The binder covers a patch of the 50S ribosomal protein L14e made up of a short strand, the loop that follows it and one face of a helix. It is an antibody Fv, and residues are numbered sequentially along each chain shown. None of these binders has been made or assayed, so every structure and binding effect is a computed prediction.

Target: MMDVGRVCTKIAGRDAGKKCVITEIIDDKYVMVDGECRARRVNINHLEPLDLVLKVNKSMSKEDIISAMKEAGLKLKERKRNQKELKQNKK

Starting design: VH: EVQLVESGPALVKPTQTLTLTCSFSGFSLSGSHLTVSWIRQPPGKALEWLALIFFLKSSDYITYSSSLKTRLTISKDTSKSQVVLTMTNMDPVDTATYYCARESSGLFSAGSGLDLWGRGTLVTVSS VL: QPVLTQPPSASGTPGQRVTISCSGSSSISLYNYVSWYQQVPGTAPKLLIYGNTKRRSGVPDRFSGSKSATSASLAISGLQSEDEADYYCAADYSGNELEIVFGGGTKLTVL

Computed backbone of the complex, before any changes:
């Protein structure tokens, strides 16, 4: 169920609960993700796949991926994010 | 009404490059998210998907059949309301009816199905 | 290459229910949404079912789709002579890129 464009929920780490999209398959254990979470390599066991696939590839920016998720009907919760976390994600 | 029409040569010689055009009528490509696929069908045989293009603001999302990827190029010309498919090094086994088709709700979601098809154009590859 | 397998033919008599299967090869399974197409000879295919189970607007409710983890089915209840056509399943397949894969097609004969 892990394929490029798959929408997932992170189930571990500081981004747990956030929605992301698989942008690249690295191997049978790891994928690249982006979306509400930080863009990074993630172990597939830390992802819960949803029943939604988007036309997304690795060349798209986080803003484009978020826009794709919203246009596909995902309700990305406007959360009070930790301000320290937002600053770290910008570096 | 909204229509797709394929155009291109009816006869192509082996090794030549095929160029097919899918023309849209009844709506504008400007400002629209649109997914268009090309599909072919050899006489009496199954449908085979070739490529798709999904229109985006910054750059288009494009994918190709992995078995034919090195021979295919898909592009758009929004000023002419057209999508173009190019296939290099044609061979008699490439003789088929070529269709263009669109997805009905294919914004960013995959799996919406191809709800509008052109009538198809037969391309024969022969010496 | 991904392969979707359909029986090459199916048949039924008017009023019966017919089921056409669509399954992945041993090297792949269905990853994403399945769609079904009807093709009357000499015409372009027509979308019947998308998103595994959703009927296109205007398609009679006697057409229904279902999907399991590795296979999908098109069911036609109350079979009518006009249902005689070729039927194709299609599915999205994503390795590193999204592809669409068609099944081999099923010729349905109404006896």
């Amino acid at each position: 169920m892990m394929d490029v464009g798959r929408v997932c929920t992170k189930i571990a780490g500081r981004d747990a609960g956030k929605k992301c999209v698989i942008t690249e398959i690295i191997d049978d254990k790891y994928v690249m993700v982006d979306g509400e979470c930080r863009a990074r390599r993630v172990n597939i066991n830390h992802l819960e796949p949803l029943d939604l696939v988007l036309k997304v590839n690795k060349s798209m920016s986080k803003e484009d991926i978020i826009s794709a998720m919203k246009e596909a009907g995902l309700k990305l919760k406007e959360r009070k994010r930790n301000q320290k976390e937002l600053k770290q994600n910008k570096k | 009404e909204v229509q797709l029409v394929e155009s291109g040569p009816a006869l192509v010689k082996p090794t030549q490059t095929l160029t097919l055009t899918c023309s849209f009528s009844g709506f504008s490509l400007s400002g629209s998210h649109l997914t268009v696929s090309w599909i072919r069908q050899p006489p009496g045989k199954a449908l085979e998907w070739l490529a798709l293009i999904f229109f985006l603001k910054s750059s288009d999302y494009i994918t190709y059949s992995s078995s034919l990827k090195t021979r295919l190029t898909i592009s758009k010309d929004t000023s002419k309301s057209q999508v173009v498919l190019t296939m290099t090094n044609m061979d008699p086994v490439d003789t088929a009816t070529y269709y263009c088709a669109r997805e009905s709700s294919g914004l960013f979601s995959a799996g919406s199905g191809l709800d509008l098809w052109g009538r198809g154009t037969l391309v024969t590859v022969s010496s | 290459q991904p392969v979707l397998t359909q029986p090459p033919s199916a048949s039924g008599t008017p009023g019966q229910r017919v089921t056409i299967s669509c399954s992945g090869s041993s090297s792949i399974s269905l990853y994403n949404y399945v769609s079904w197409y009807q093709q009357v000879p000499g015409t372009a295919p027509k979308l019947l079912i998308y998103g595994n189970t959703k009927r296109r607007s205007g398609v009679p409710d006697r057409f229904s789709g279902s999907k399991s983890a590795t296979s999908a089915s098109l069911a036609i209840s109350g079979l009518q002579s006009e249902d005689e056509a070729d039927y194709y399943c299609a599915a999205d397949y994503s390795g590193n890129e999204l592809e669409i894969v068609f099944g081999g097609g099923t010729k349905l004969t109404v006896l």

At the outset, the backbones of heavy F108 and A110 in CDR-H3 hydrogen-bond to those of target K55 and V53, and the F108 ring lies against the target helix at A68 and E71. Target K55 also meets heavy E103 and F54, while heavy Y61 rests on target N57. Light N32 contacts target V53, and light N96 hydrogen-bonds to the backbone of target I25. This design is the current lead until a candidate surpasses it.

## Heavy E103Y

The predicted effect of heavy E103Y on affinity is strongly detrimental. The glutamate forms a salt bridge with target K55, whereas the tyrosine candidate has no reliably modelled complex. A bulky, neutral ring probably cannot replace the negative charge beside this lysine.

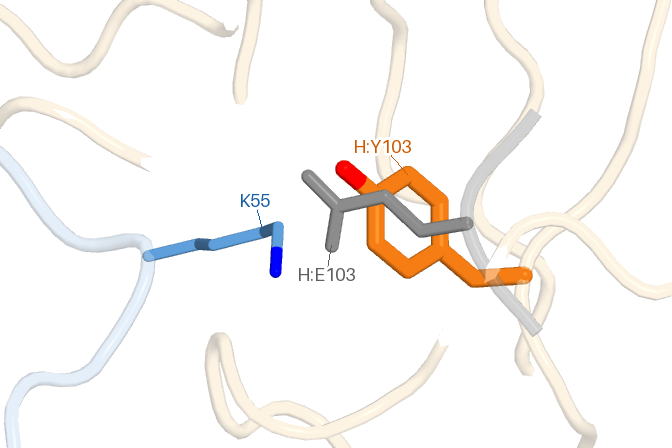
Heavy E103Y beside target K55, with the old side chain in gray, the new one in orange and target residues in blue. Each close-up shows one of several predicted models, with close polar atoms joined by dashes; the text follows the consensus of the predictions, so the two can differ.

## Heavy E103F and F108I

Heavy E103F with F108I may render the binder far less potent at binding the target than the current lead. The pair removes both the charge facing target K55 and the ring against target A68 and E71, and no dependable binding mode emerges. Loss of the salt bridge is again a plausible cause, although the two effects cannot be separated.

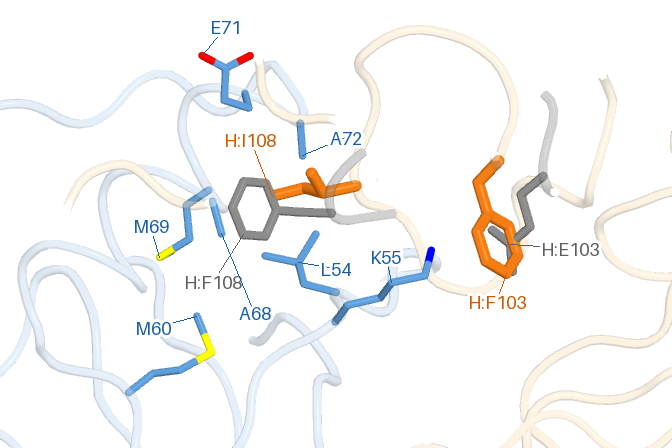
Heavy E103F and F108I with target K55, A68, E71 and neighbouring residues.

## Heavy Y61E

The takeaway for heavy Y61E is that predicted binding deteriorates sharply. The CDR-H2 tyrosine lies against target N57, and with glutamate in its place the binder's position becomes uncertain. In this setting, a flexible, charged side chain seems a poor replacement for the broad ring.

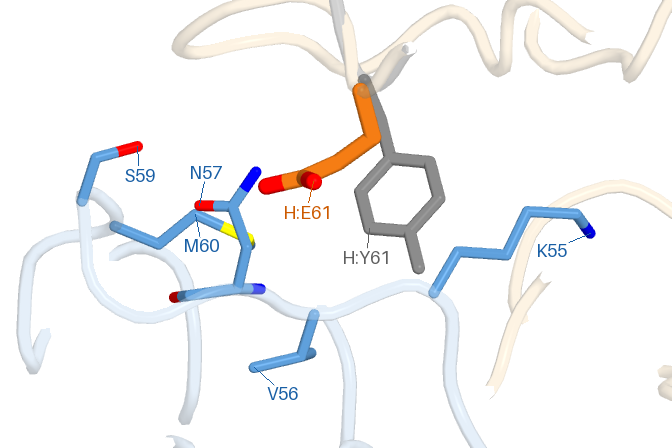
Heavy Y61E, laid onto the earlier design's pose, near target N57, S59 and M60.

## Heavy Y61T and G106I

For heavy Y61T with G106I, predicted binding is down. Threonine shortens the side chain resting on target N57, while isoleucine adds bulk where a CDR-H3 glycine grazes target K55. The complex is too uncertain to show new contacts, and either substitution could be responsible.

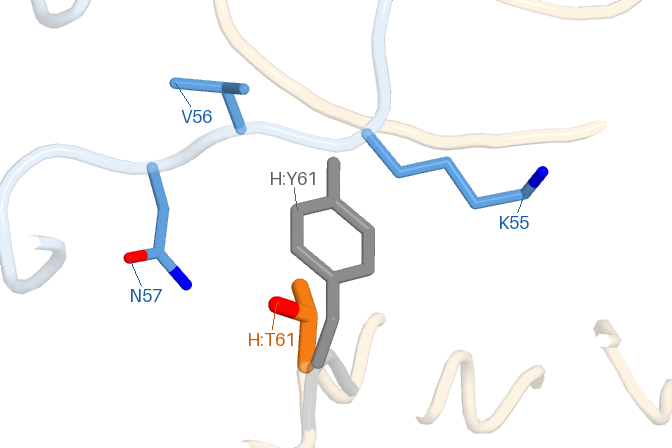
Heavy Y61T, laid onto the earlier design's pose, near target K55, V56 and N57.

## Heavy F108T and light N96I

The expected effect of heavy F108T with light N96I is detrimental. Threonine replaces the ring against target A68 and E71, and isoleucine lacks the amide with which light N96 can hydrogen-bond to the backbone of target I25. No trustworthy placement results, and the loss cannot be assigned to either chain.

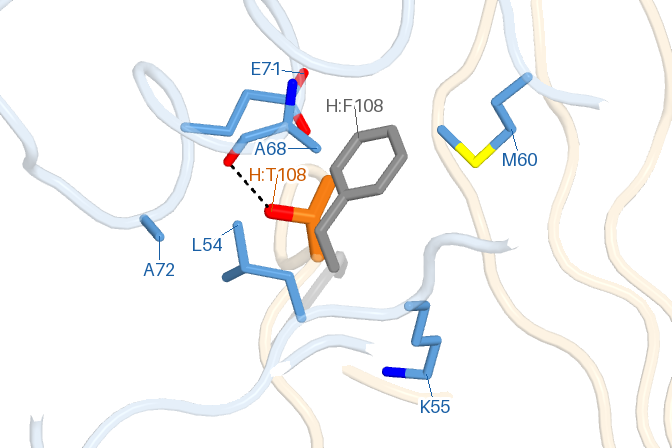
Heavy F108T with target K55, A68, E71 and their neighbours.

## Heavy Y61N and light Y31T

Heavy Y61N with light Y31T is predicted to make the binder less potent than the current lead. Both tyrosines become small polar residues, the first against target N57 and the second in marginal contact with target D3. The heavy position has more contact to lose, but the unresolved complex leaves its share of the effect unknown.

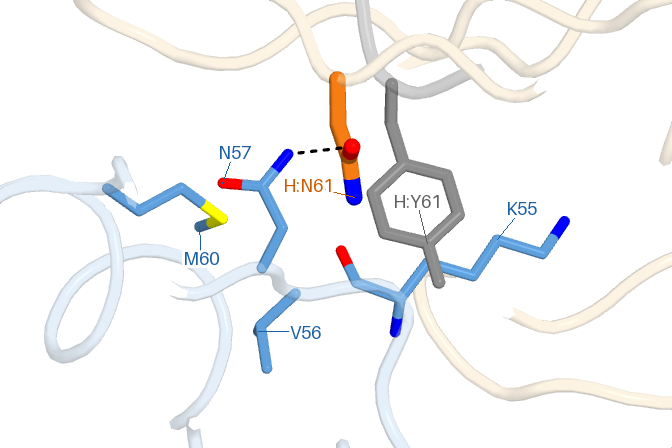
Heavy Y61N near target K55, V56, N57 and M60.

## Light N96D and E99K

With light N96D and E99K, predicted binding holds steady. Light D96 trades the hydrogen bond to target I25 for a salt bridge with target K58, while light position 99 makes no lasting contact before or after.

The binder also shifts. Heavy H33 gains a hydrogen bond to target E71, and heavy Y61 leaves target N57 to hydrogen-bond with D64. Heavy F108 loses its contact with target E71, as does light N32 with target V53. Gains and losses appear to cancel, and the pair is not retained.

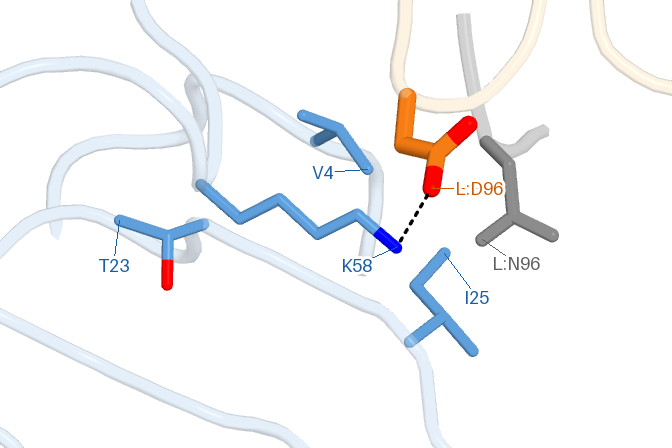
Light N96D with target V4, T23, I25 and K58.

## Heavy H33Y and Y61E

For heavy H33Y with Y61E, computed binding is flat, so the current lead stands. In CDR-H1, the tyrosine lies against target E71, which the histidine only brushes. Heavy E61 exchanges the contact with target N57 for a hydrogen bond to target S59 and contact with M60. Elsewhere, heavy S59, L107 and F108 gain contacts with target D64, E71 and L52 respectively, while heavy F108 leaves target E71 and light N32 leaves target V53.

Since Y61E alone is so costly, H33Y appears to compensate, perhaps by steadying the binder on the helix.

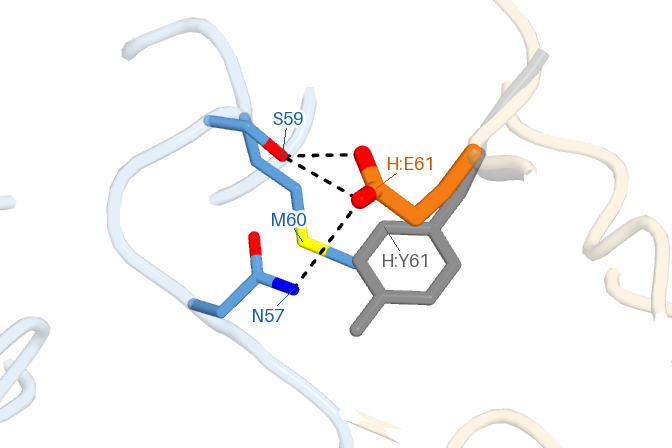
Heavy Y61E near target N57, S59 and M60, with the old binder laid onto the new pose.

## Light Y33R and N96L

The modelled effect of light Y33R with N96L on affinity is detrimental. Arginine replaces a ring that skims target D51, L52 and V53, and leucine removes the polar group facing the backbone of target I25. Either might matter, but the candidate has no well-defined complex from which to judge.

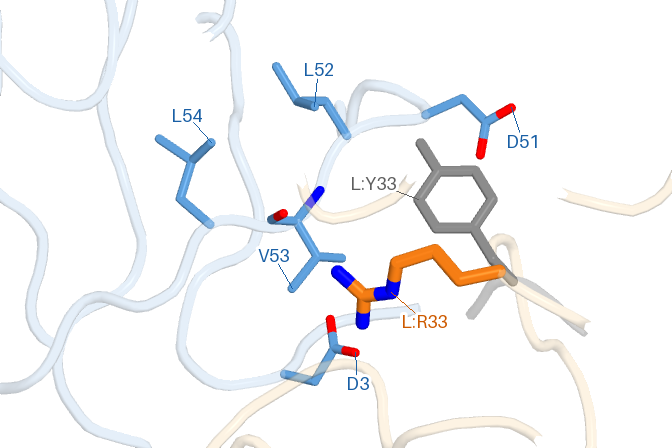
Light Y33R, laid onto the earlier design's pose, near target D3 and D51 to L54.

## Heavy Y61R

Heavy Y61R may leave the binder less potent at binding the target than the current lead. The ring on target N57 is lost, and no credible arrangement takes its place. Like glutamate on its own, arginine falls short, suggesting that shape matters more here than the sign of the charge.

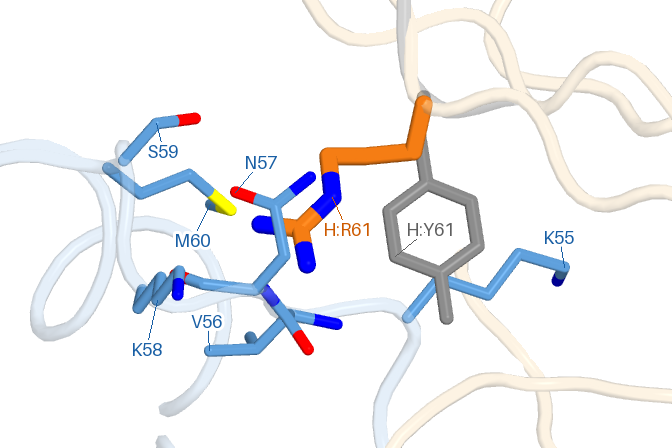
Heavy Y61R, laid onto the earlier design's pose, beside target K55 to M60.

## Heavy F54R

With heavy F54R, predicted binding deteriorates. The CDR-H2 phenylalanine lies against target K55, whose hydrocarbon stem suits an aromatic neighbour. Arginine would bring a like charge close to the lysine, which may explain why the candidate cannot be placed reliably.

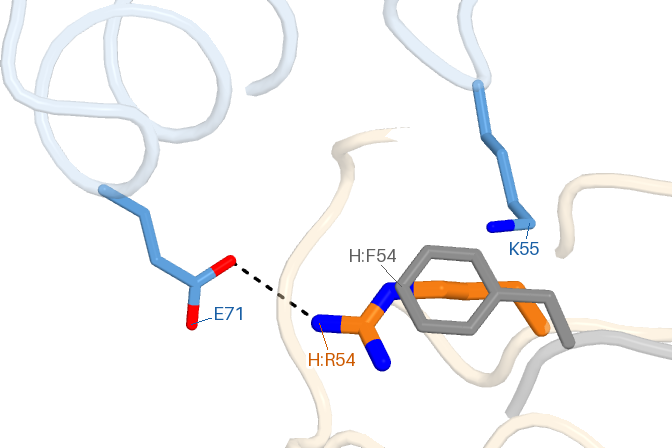
Heavy F54R with target K55 and E71.

## Heavy Y61T

For heavy Y61T alone, expected binding is down. Threonine keeps a hydroxyl but probably lacks the reach to cover target N57, and the complex is again poorly defined. This substitution is therefore harmful even without G106I.

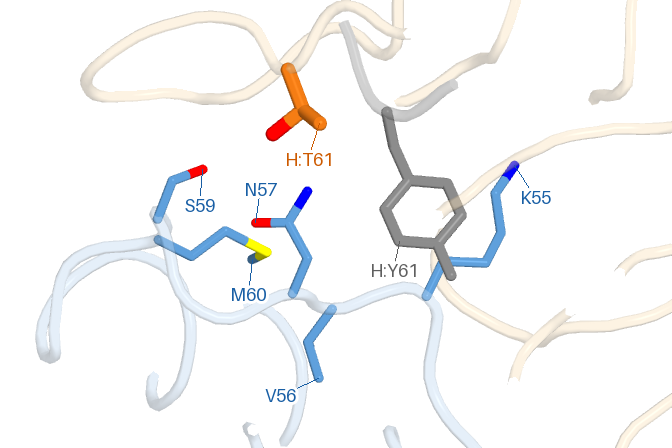
Heavy Y61T with target K55, N57, M60 and adjacent residues.

## Light L98I

The predicted effect of light L98I is beneficial, and this candidate becomes the current lead. The CDR-L3 leucine only grazes target K55, whereas isoleucine settles against it, and heavy H33 gains a hydrogen bond to target E71. The two side chains are isomers, so moving the branch nearer the backbone seems to improve the fit.

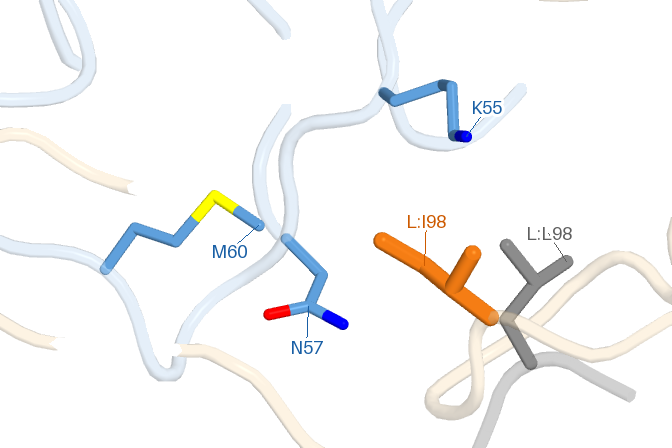
Light L98I near target K55, N57 and M60, with the old binder laid onto the new pose.

## Light N32G

Light N32G is expected to leave the binder about as potent as the current lead. By this stage the CDR-L1 asparagine makes only glancing contact with target D3, R6 and V53, and glycine makes none that persists. The side chain appears to contribute little, and the substitution is not carried forward.

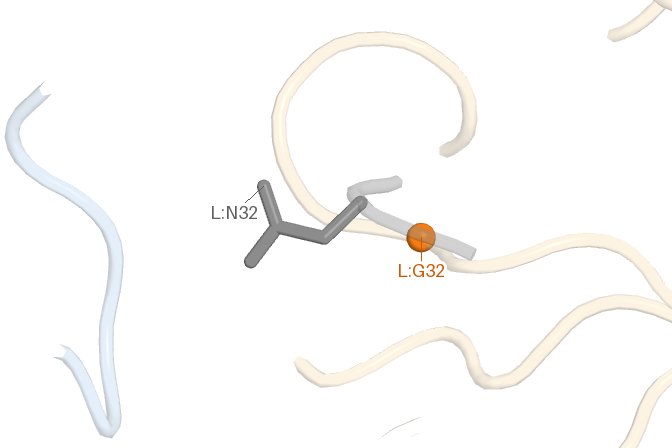
Light N32G, with the old binder laid onto the new pose and no target residue close enough to draw.

## Heavy F108A and light I28S

With heavy F108A and light I28S, predicted binding improves, and both enter the current lead. Alanine gives up contact with target E71 but keeps target A68 and the backbone hydrogen bond to target K55. Light position 28 has no sustained target contact in either form. Heavy H33 now contacts and hydrogen-bonds to target S67, and heavy S59 hydrogen-bonds to target D64.

A smaller residue may let the neighbouring loops approach the helix, although neither substitution is tried alone. The earlier isoleucine and threonine at heavy 108 also come with partners, so they do not establish a need for the ring.

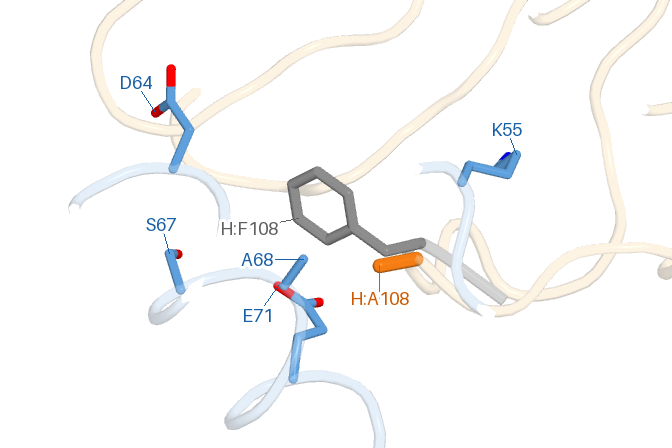
Heavy F108A with target K55, D64, S67, A68 and E71.

## Heavy S109L

For heavy S109L, computed binding is up, and the substitution joins the current lead. Serine lightly touches target L52 through K55, and leucine does the same while also reaching target A72. A nonpolar side chain plausibly suits this largely hydrophobic spot between strand and helix, but the small change in contacts does not fully explain the gain.

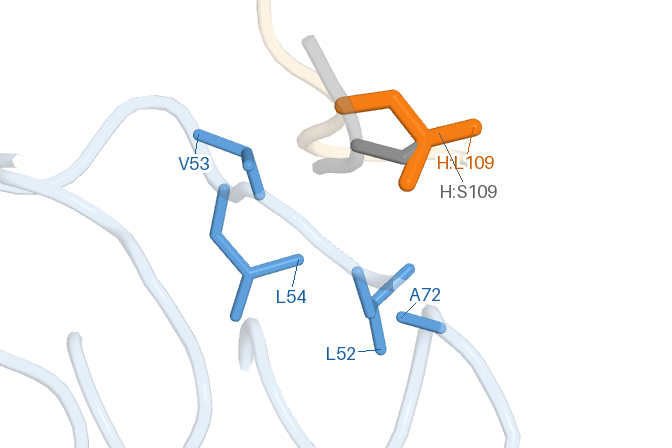
Heavy S109L with target L52, V53, L54 and A72.

## Heavy H33F and F54Y

The predicted effect of heavy H33F with F54Y is beneficial, and both are kept. Phenylalanine covers target S67, A68 and E71 as the histidine does, with a less polar ring. Tyrosine preserves the contacts that heavy F54 now makes with target K55 and M60, and adds a hydrogen bond to the K55 backbone. That bond is a plausible source of the gain, though neither substitution is isolated.

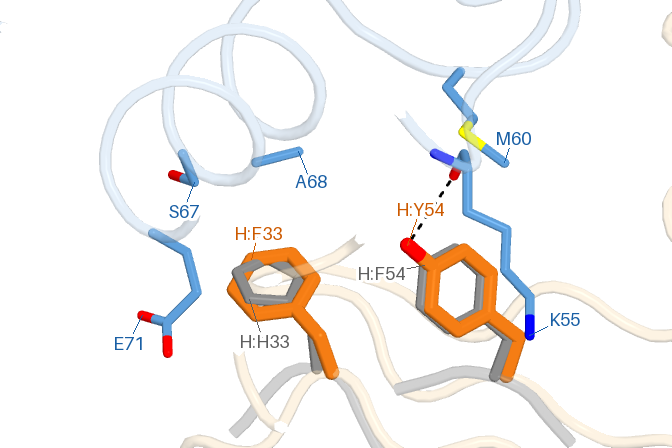
Heavy H33F and F54Y with target K55, M60, S67, A68 and E71.

## What the target wants

This last candidate is the best overall, with a confidently modelled interface and far better predicted binding than the starting design. It carries heavy H33F, F54Y, F108A and S109L, together with light I28S and L98I.

Final design: VH: EVQLVESGPALVKPTQTLTLTCSFSGFSLSGSFLTVSWIRQPPGKALEWLALIYFLKSSDYITYSSSLKTRLTISKDTSKSQVVLTMTNMDPVDTATYYCARESSGLALAGSGLDLWGRGTLVTVSS VL: QPVLTQPPSASGTPGQRVTISCSGSSSSSLYNYVSWYQQVPGTAPKLLIYGNTKRRSGVPDRFSGSKSATSASLAISGLQSEDEADYYCAADYSGNEIEIVFGGGTKLTVL

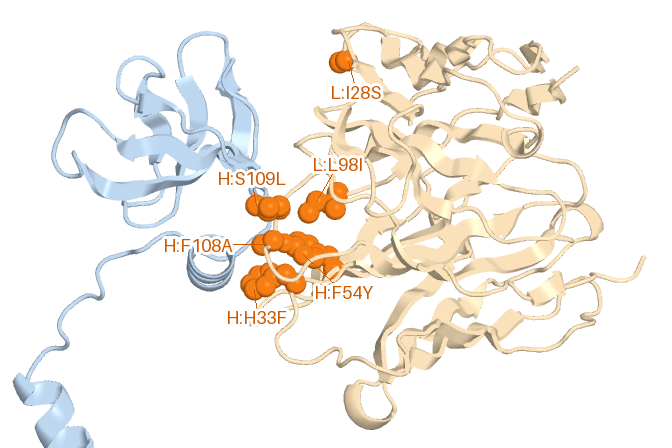
The final complex, with the target in pale blue, the binder in pale orange and side chains that differ from the start as orange spheres.

The predictions favor a binder built around target K55. An acidic residue at heavy 103 meets its charge, heavy T35 hydrogen-bonds to it, an aromatic at heavy 54 and isoleucine at light 98 flank it, and the hydroxyl of heavy Y54 reaches its backbone.

Along the strand, they favor keeping the backbone hydrogen bonds from heavy 108 and 110 to target K55 and V53. Alanine suffices at heavy 108, a nonpolar residue at heavy 109 lies against target L52, and light Y33 covers target V53. On the helix, an aromatic at heavy 33 suits target S67, A68 and E71, while heavy K57, S58 and S59 hydrogen-bond to target D64. Tyrosine remains the preferred residue at heavy 61, against target N57 and M60.

The substitutions to avoid, on these predictions, are an aromatic in place of heavy E103, arginine at heavy 54, and a small or charged residue at heavy 61 without a compensating change. Contacts gained at the expense of others, as in the light N96D candidate, bring no expected advantage.